Mutating a minibinder against a DUF5329 family protein

The target was a DUF5329 family protein from Desulfogranum marinum, or possibly one domain of it.

Target sequence: MHYAIAALVVCQTVLFSHVCRADEQEIQYLLTTLSTSECTFSRNGKQYQAAEAFSHLQKKYSHVKKRIHTTEDFIEKVATKSSLSGKKYEVNCTETTRPAGKWLYEILSDYRKKGQ

Starting binder, 76 residues: MSEEEEERREREIREFLEKSGLTIIESPEEILLFVDELLEKEYSEEELEEIVKYQFSVKPDKYLEFLRFVNSFGRR

Predicted complex (target, then binder):
């Protein structure tokens, strides 16, 4: 009796570990790709290293996560523009500067191609 | 800079949010994101006016009051 209950709990925990939302996996891939990039990131007229930008976006995401249902929601509501100023975030890679949102959509597109 | 000053600022922000009703009307997490970006640097008067204009188009009354309150911590 005691061991049957424990086995059910362990089974449920394993099942939850295997059932991860595809959107959450995509969002974590975007954040990890950003954090390991050799780019800098502009927000409100100030530049940040990849680790700092990762920490900011992860914190921002954690605050609004209940309202984020799709990966596109994450890009548009968390990673595209400042909630303070409305200014678009920018990514500066090598010799190019571009909107962070477009950069992340390209990464997402590549990720989804590899997944199928 | 001092740990005591940071704790006082946090407490005042929480009290202002609760008193103003911003926590009740909107997600308190969104307001904290707003404060995080506002406190990342010292903004010029012109930059603050641009921020107020933007926020005025979205949530004029609550954010204008909140911006003035939070900005007082950044001035010294």
């Amino acid at each position: 009796m005691h061991y049957a209950i424990a086995a059910l709990v362990v089974c449920q925990t394993v099942l939850f570990s295997h059932v991860c939302r595809a959107d959450e996996q995509e969002i974590q891939y975007l954040l990890t790709t950003l954090s390991t990039s050799e780019c800098t990131f502009s927000r409100n007229g100030k530049q940040y290293q990849a680790a700092e930008a990762f920490s900011h976006l992860q914190k921002k995401y954690s605050h609004v996560k209940k309202r984020i249902h799709t990966t596109e929601d994450f890009i548009e509501k968390v990673a595209t523009k400042s909630s303070l100023s409305g200014k678009k975030y920018e990514v500066n890679c090598t010799e190019t500067t571009r909107p962070a949102g477009k950069w992340l959509y390209e990464i997402l597109s590549d990720y989804r191609k590899k997944g199928q | 800079m001092s740990e005591e000053e940071e704790e006082r600022r946090e407490r005042e922000i929480r009290e202002f949010l609760e008193k103003s009703g911003l926590t009740i009307i909107e997600s308190p997490e969104e307001i904290l994101l707003f404060v995080d970006e506002l406190l990342e640097k010292e903004y010029s008067e012109e930059e603050l006016e641009e921020i107020v204009k933007y926020q005025f188009s979205v949530k004029p009354d609550k954010y204008l009051e909140f911006l003035r309150f939070v900005n007082s911590f950044g001035r010294r």

The site on the target had a largely basic helical face (His56, Lys59, Lys60, His63, Val64, Arg67), a strand region around Arg43, Asn44, Lys46 and Tyr48, and a loop running from Ser82 through Leu84 to Tyr89. All structures and binding outcomes here were computed, and none was measured. A script chose the mutations, always in the binder, and each design was built on and compared with the incumbent, the best so far. Initially that was the starting binder.

Design 1. E29R+K41M+Y54L was expected to reduce affinity sharply, and no reliable binding mode emerged. Binder Glu29 had rested against target His63, Lys41 had hydrogen-bonded to the backbone of target Asn44, and Tyr54 had covered the target's Leu84 to Gly86. Arginine may have been repelled by the basic helix, while methionine lacked lysine's side-chain donor.

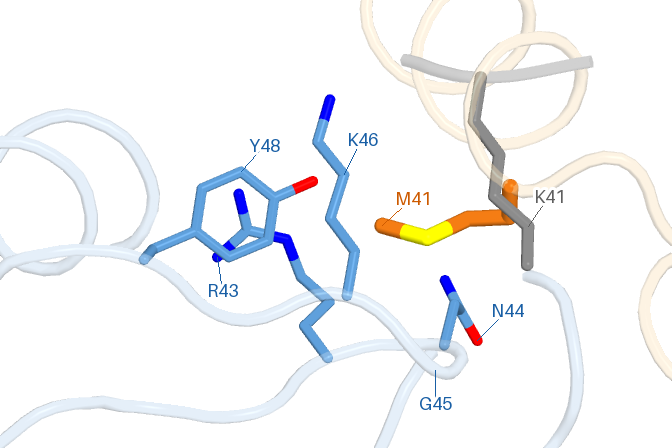
K41M overlaid on the earlier pose near target Asn44 and Lys46, with the old side chain gray, the new one orange and target residues blue. In every panel, a dashed line is a polar contact in that particular model; some don't hold up in repeat predictions, and the text doesn't count them.

Design 2. For Y43V+Y54L+L67F, a large drop in affinity was predicted, with no dependable pose. Binder Tyr43 had touched target Asn44 and Leu84, whereas binder Leu67 had no consistent partner. Shrinking both tyrosines probably uncovered part of the target's Leu84 loop.

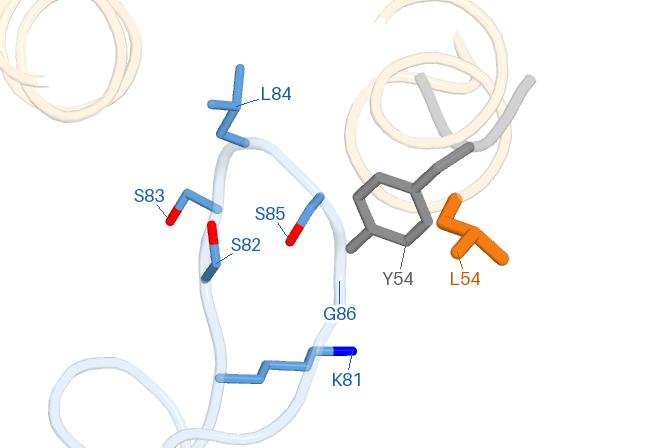
Y54L overlaid on the earlier pose beside target Leu84, Ser85 and Gly86.

Design 3. S27T+E30W+F34D+I51R was expected to weaken binding greatly, and its placement was uncertain. Binder Ser27 had only grazed target Arg67, but Glu30 had formed a salt bridge with it, which tryptophan could not. Binder Phe34 and Ile51 had both contacted target Leu84, so the design also put charges where a hydrophobic side chain had been sheltered, a likely penalty.

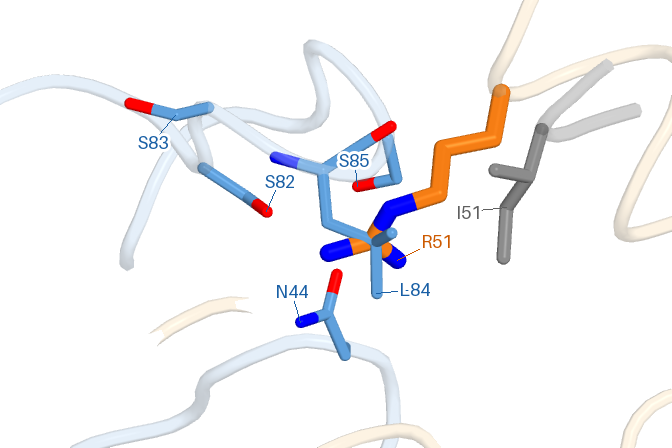
I51R overlaid on the earlier pose near target Leu84 and Ser85.

Design 4. Affinity was expected to fall with F34M+E49R+Y63L+F69M, and the complex could not be modelled with confidence. Of the binder residues replaced, only Phe34 had a persistent partner, target Leu84. The other mutations might have affected the binder's own fold, but the contacts did not identify a cause.

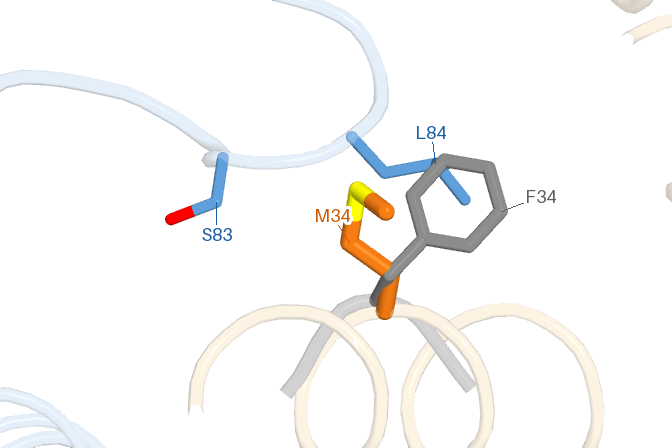
F34M beside target Ser83 and Leu84.

Design 5. E29P+L33Y+L38M+E40Y brought a steep predicted loss of affinity and no trustworthy pose. Binder Glu40 had paired with target Arg43 and hydrogen-bonded to Tyr48, and tyrosine removed its charge. Binder Leu33 had lain against target Lys60 and His63, and Leu38 against Leu84. Proline at position 29 may also have disturbed the binder's second helix, which carried all of these residues.

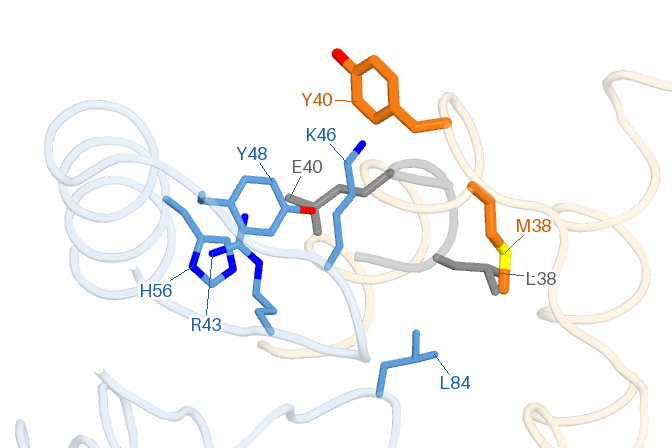
E40Y and L38M overlaid on the earlier pose near target Arg43, Tyr48 and Leu84.

Design 6. L33M+E37L+Y43I+Y54F was expected to cut affinity substantially, leaving the binding mode unresolved. Binder Glu37 had hydrogen-bonded to target Asn44, His56, Ser82 and Tyr89. A leucine side chain could satisfy none of these, making it the leading suspect, although the binder's contacts with target Lys60 and Leu84 were altered too.

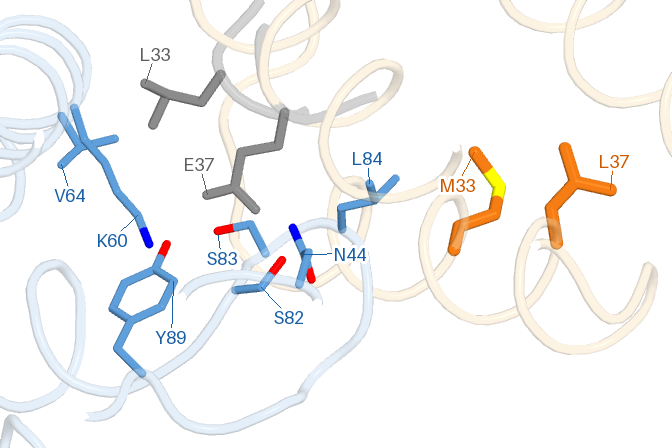
E37L and L33M overlaid on the earlier pose near target Asn44, Lys60, Ser82 and Tyr89.

Design 7. With I24K+L38V+E49R+G74L, predicted affinity fell a long way and no firm pose remained. Only binder Leu38 had been in regular contact, with target Leu84. Valine is shorter and less suited to a helix, which may have mattered, but the contacts alone hardly explained so large a loss.

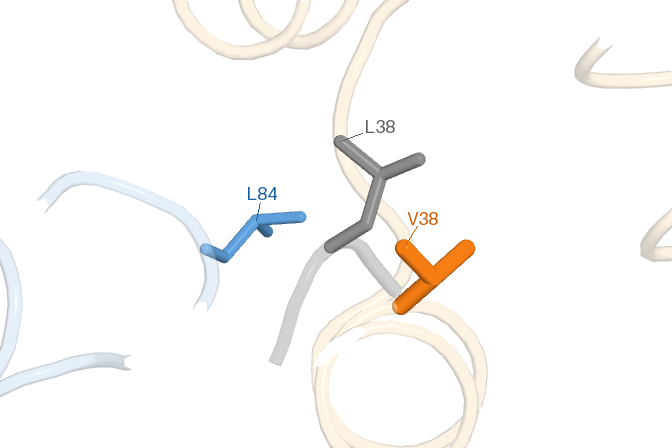
L38V beside target Leu84.

Design 8. E29R+E40K+Q55F+L67I was expected to bind much more weakly, and it found no convincing position. The charge reversals put positive side chains near the target's basic helix and its Arg43, probably causing repulsion. Binder Gln55 had also hydrogen-bonded to the backbone of target Ser83 and Leu84, which a phenyl ring could not do.

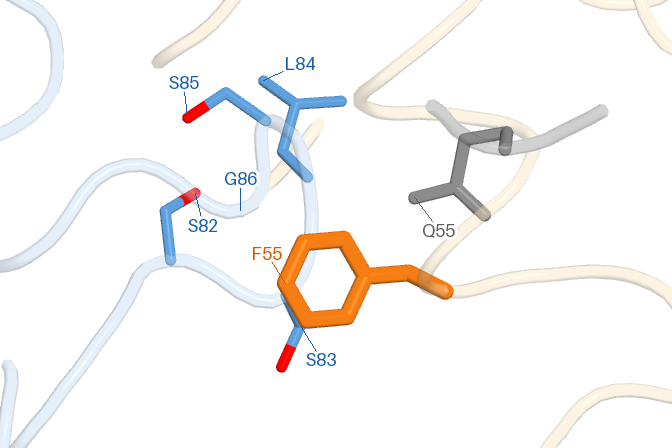
Q55F overlaid on the earlier pose beside target Ser83 and Leu84.

Design 9. A large reduction in affinity was expected from E29M+F34Y+L38E, again without a secure pose. Binder Phe34 and Leu38 had offered nonpolar surface to target Leu84. Adding a hydroxyl and a carboxylate there plausibly made that patch costly to bury, while the binder also lost an acid near target His63.

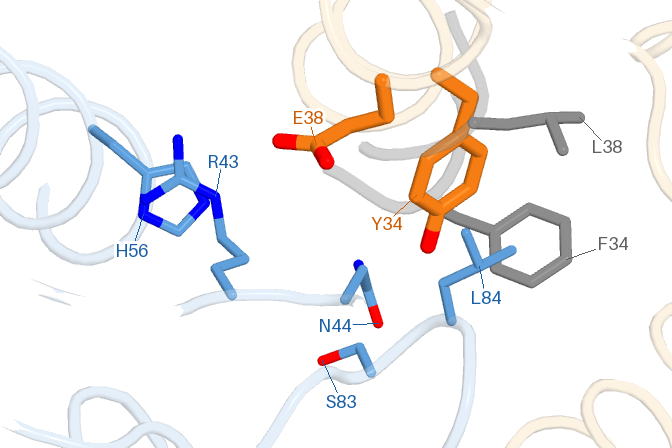
L38E and F34Y overlaid on the earlier pose near target Ser83 and Leu84.

Design 10. S27T+L33I+E50I+L67F was predicted to reduce affinity markedly, and its docking was unreliable. The only substantial contact changed was that of binder Leu33 with target Lys60 and His63. Isoleucine branches closer to the backbone and may have fitted less well, though the other mutations could equally have contributed.

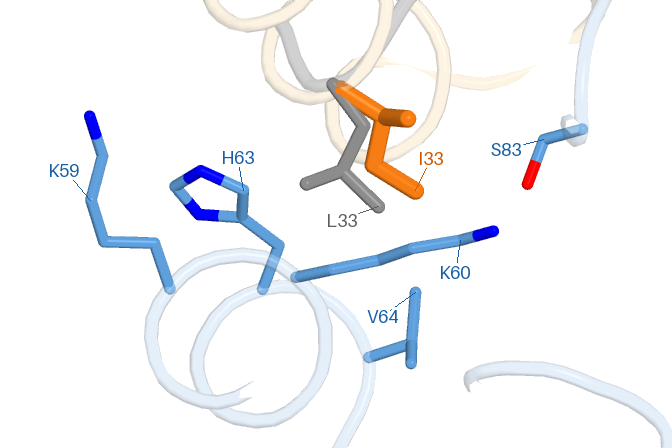
L33I near target Lys60, His63 and Val64.

Design 11. E30Q+L33I+D36N was expected to lower affinity, and gave no well-defined complex. Binder Glu30 and Asp36 had formed salt bridges with target Arg67 and Lys59, respectively. The amides kept their shapes but lost their charges, suggesting that charge pairing mattered, although L33I prevented a clean test.

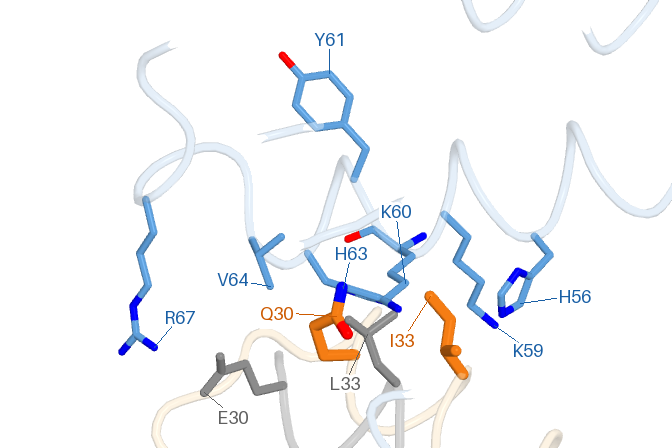
L33I and E30Q overlaid on the earlier pose near target Lys60, His63 and Arg67.

Design 12. Modelled affinity dropped heavily with S27I+E29W+Y54I, and the pose became doubtful. Hydrophobic groups replaced the binder's polar residues beside target Arg67 and His63, perhaps a poor match for that surface. Isoleucine was also unlikely to span the target's Leu84 to Gly86 as binder Tyr54 had.

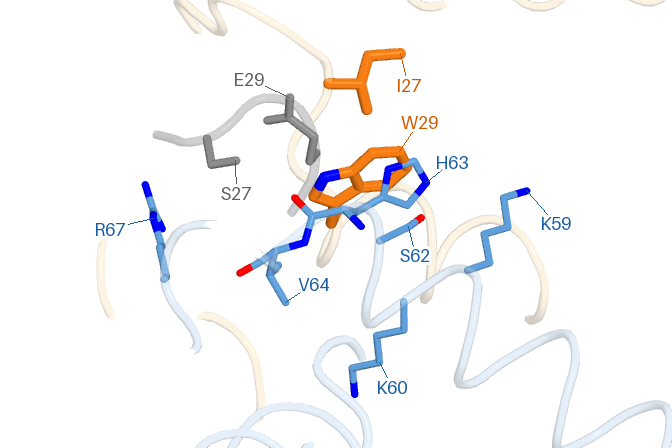
E29W and S27I overlaid on the earlier pose near target His63 and Arg67.

Design 13. F34T+E40N+I51Y+Y54Q was expected to reduce affinity severely, with no credible arrangement of the chains. Binder Phe34, Ile51 and Tyr54 had all met target Leu84, and each became more polar. Asparagine also could not keep binder Glu40's salt bridge to target Arg43, so two parts of the interface probably suffered together.

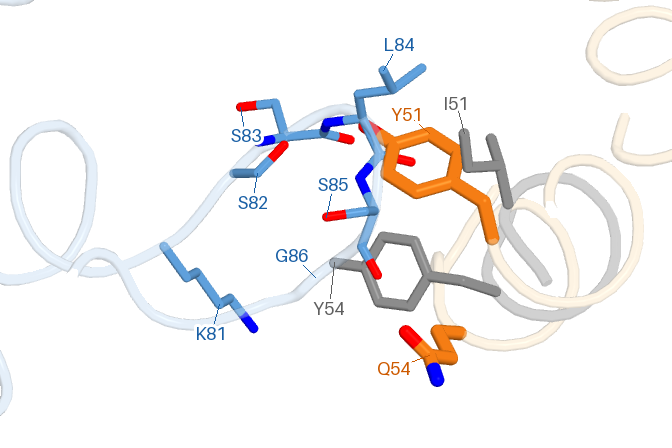
I51Y and Y54Q overlaid on the earlier pose beside target Leu84, Ser85 and Gly86.

Design 14. T23S+S27P+L32M+Q55R was expected to enhance affinity, and became the incumbent. Binder Arg55 kept glutamine's hydrogen bond to the backbone of target Ser83, and lay against Leu84 instead of hydrogen-bonding to it. Arginine's long stem and terminal donors plausibly suited this loop. In the binder, Met32 brushed target His63, Pro27 gave up serine's faint touch on target Arg67, and Ser23 stayed clear of the interface. Binder Leu33, Phe34 and Asp36 gained packing with target Val64, Ser83 and Lys59, respectively. No single mutation could be credited, and all were carried forward.

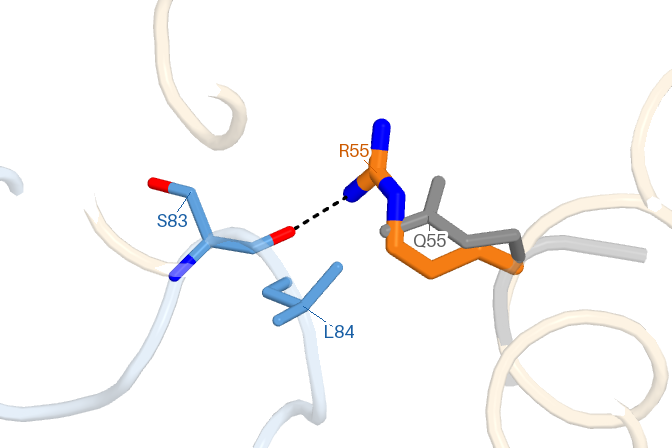
Q55R beside target Ser83 and Leu84.

Design 15. E6K+I31Y+F34M was expected to enhance affinity greatly, and replaced the incumbent with all its mutations kept. Binder Met34 retained phenylalanine's contact with target Leu84 but not with Ser83, which binder Leu33 now reached. Binder Arg55 shifted its packing from target Leu84 to Ser85, and binder Leu67 came against Leu84. Neither Lys6 nor Tyr31 of the binder engaged the target, and Glu6's slight contact with target Lys59 disappeared. Flexible methionine may have let the patch settle, but F34M had also featured in the weaker design 4, so any benefit may have depended on the accompanying mutations.

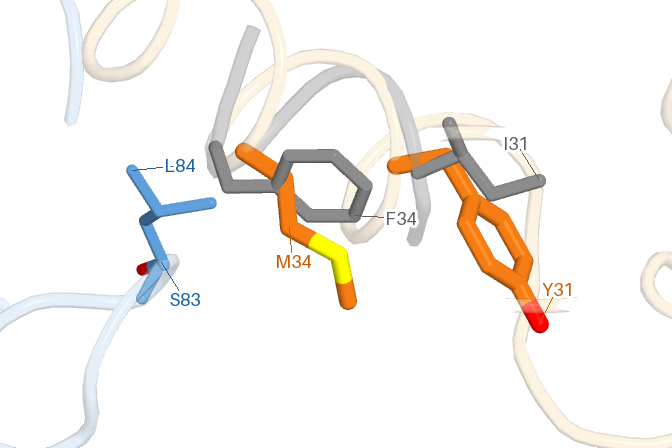
F34M and I31Y shown with target Ser83 and Leu84.

Design 16. Against this incumbent, E30T+E40D+R55L+L67S was expected to lose much affinity, and no reliable pose survived. Threonine removed the binder's charge opposite target Arg67, and aspartate may have been too short for target Arg43 and Tyr48. Leucine could not donate binder Arg55's hydrogen bond to target Ser83, while serine stripped away binder Leu67's nonpolar contact with target Leu84.

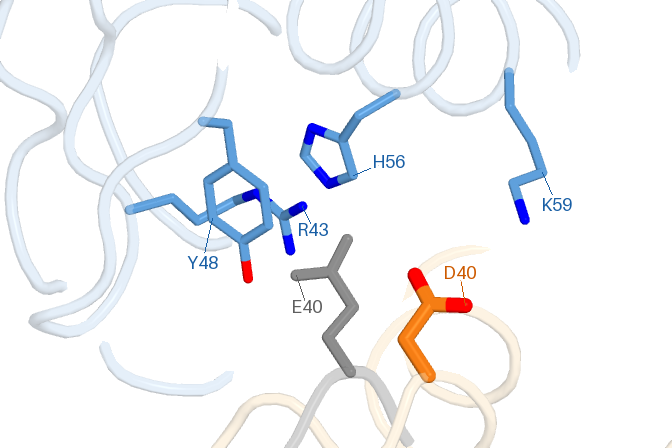
E40D near target Arg43 and Tyr48.

Design 17. E30D+E40I+Y43R+I51A gave a large predicted decrease in affinity and an uncertain binding mode. The binder's acid facing target Arg67 was shortened, and the one facing target Arg43 was removed. Binder Tyr43 and Ile51 had both contacted target Leu84, and a charged arginine and a small alanine probably enclosed it poorly.

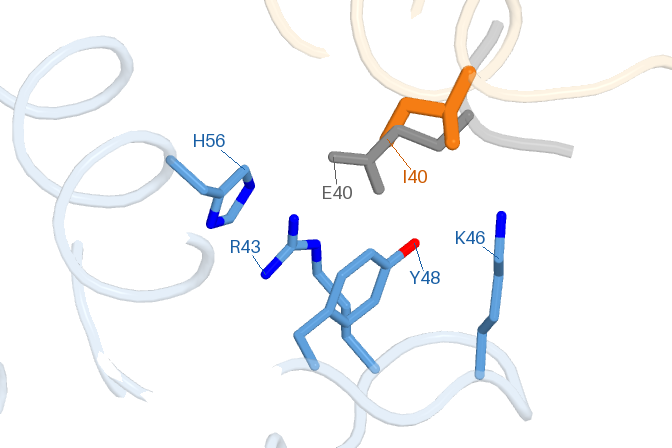
E40I overlaid on the earlier pose near target Arg43, Lys46 and Tyr48.

Design 15 was the best overall, carrying E6K+T23S+S27P+I31Y+L32M+F34M+Q55R. Its interface was modelled with confidence, and it was expected to bind far more strongly than the starting binder.

Final sequence: MSEEEKERREREIREFLEKSGLSIIEPPEEYMLMVDELLEKEYSEEELEEIVKYRFSVKPDKYLEFLRFVNSFGRR

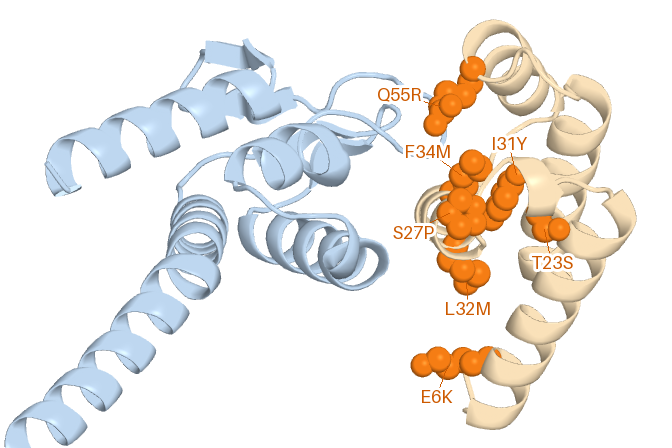
The final complex, with the target pale blue, the binder pale orange and side chains that differ from the start as orange spheres.

The predictions favored an acidic binder helix beside a hydrophobic patch, although mutations always came in groups and individual preferences remained inferences. Binder Glu29 and Glu30 paired with target Arg67, Asp36 with Lys59, and Glu40 with Arg43 and Tyr48, while Glu37 hydrogen-bonded to target Asn44, His56, Ser82 and Tyr89. Binder Leu33 fitted against target Lys60, His63 and Ser83. Target Leu84 was enclosed by binder Met34, Leu38, Tyr43, Ile51 and Leu67, and the backbone of target Ser83 suited a donor at binder position 55, finally arginine. Binder Tyr54 was not among the final contacts, but every design replacing it fared worse. The predictions argued against neutralizing, reversing or shortening the interface acids, and against small or charged substitutions in the patch around target Leu84.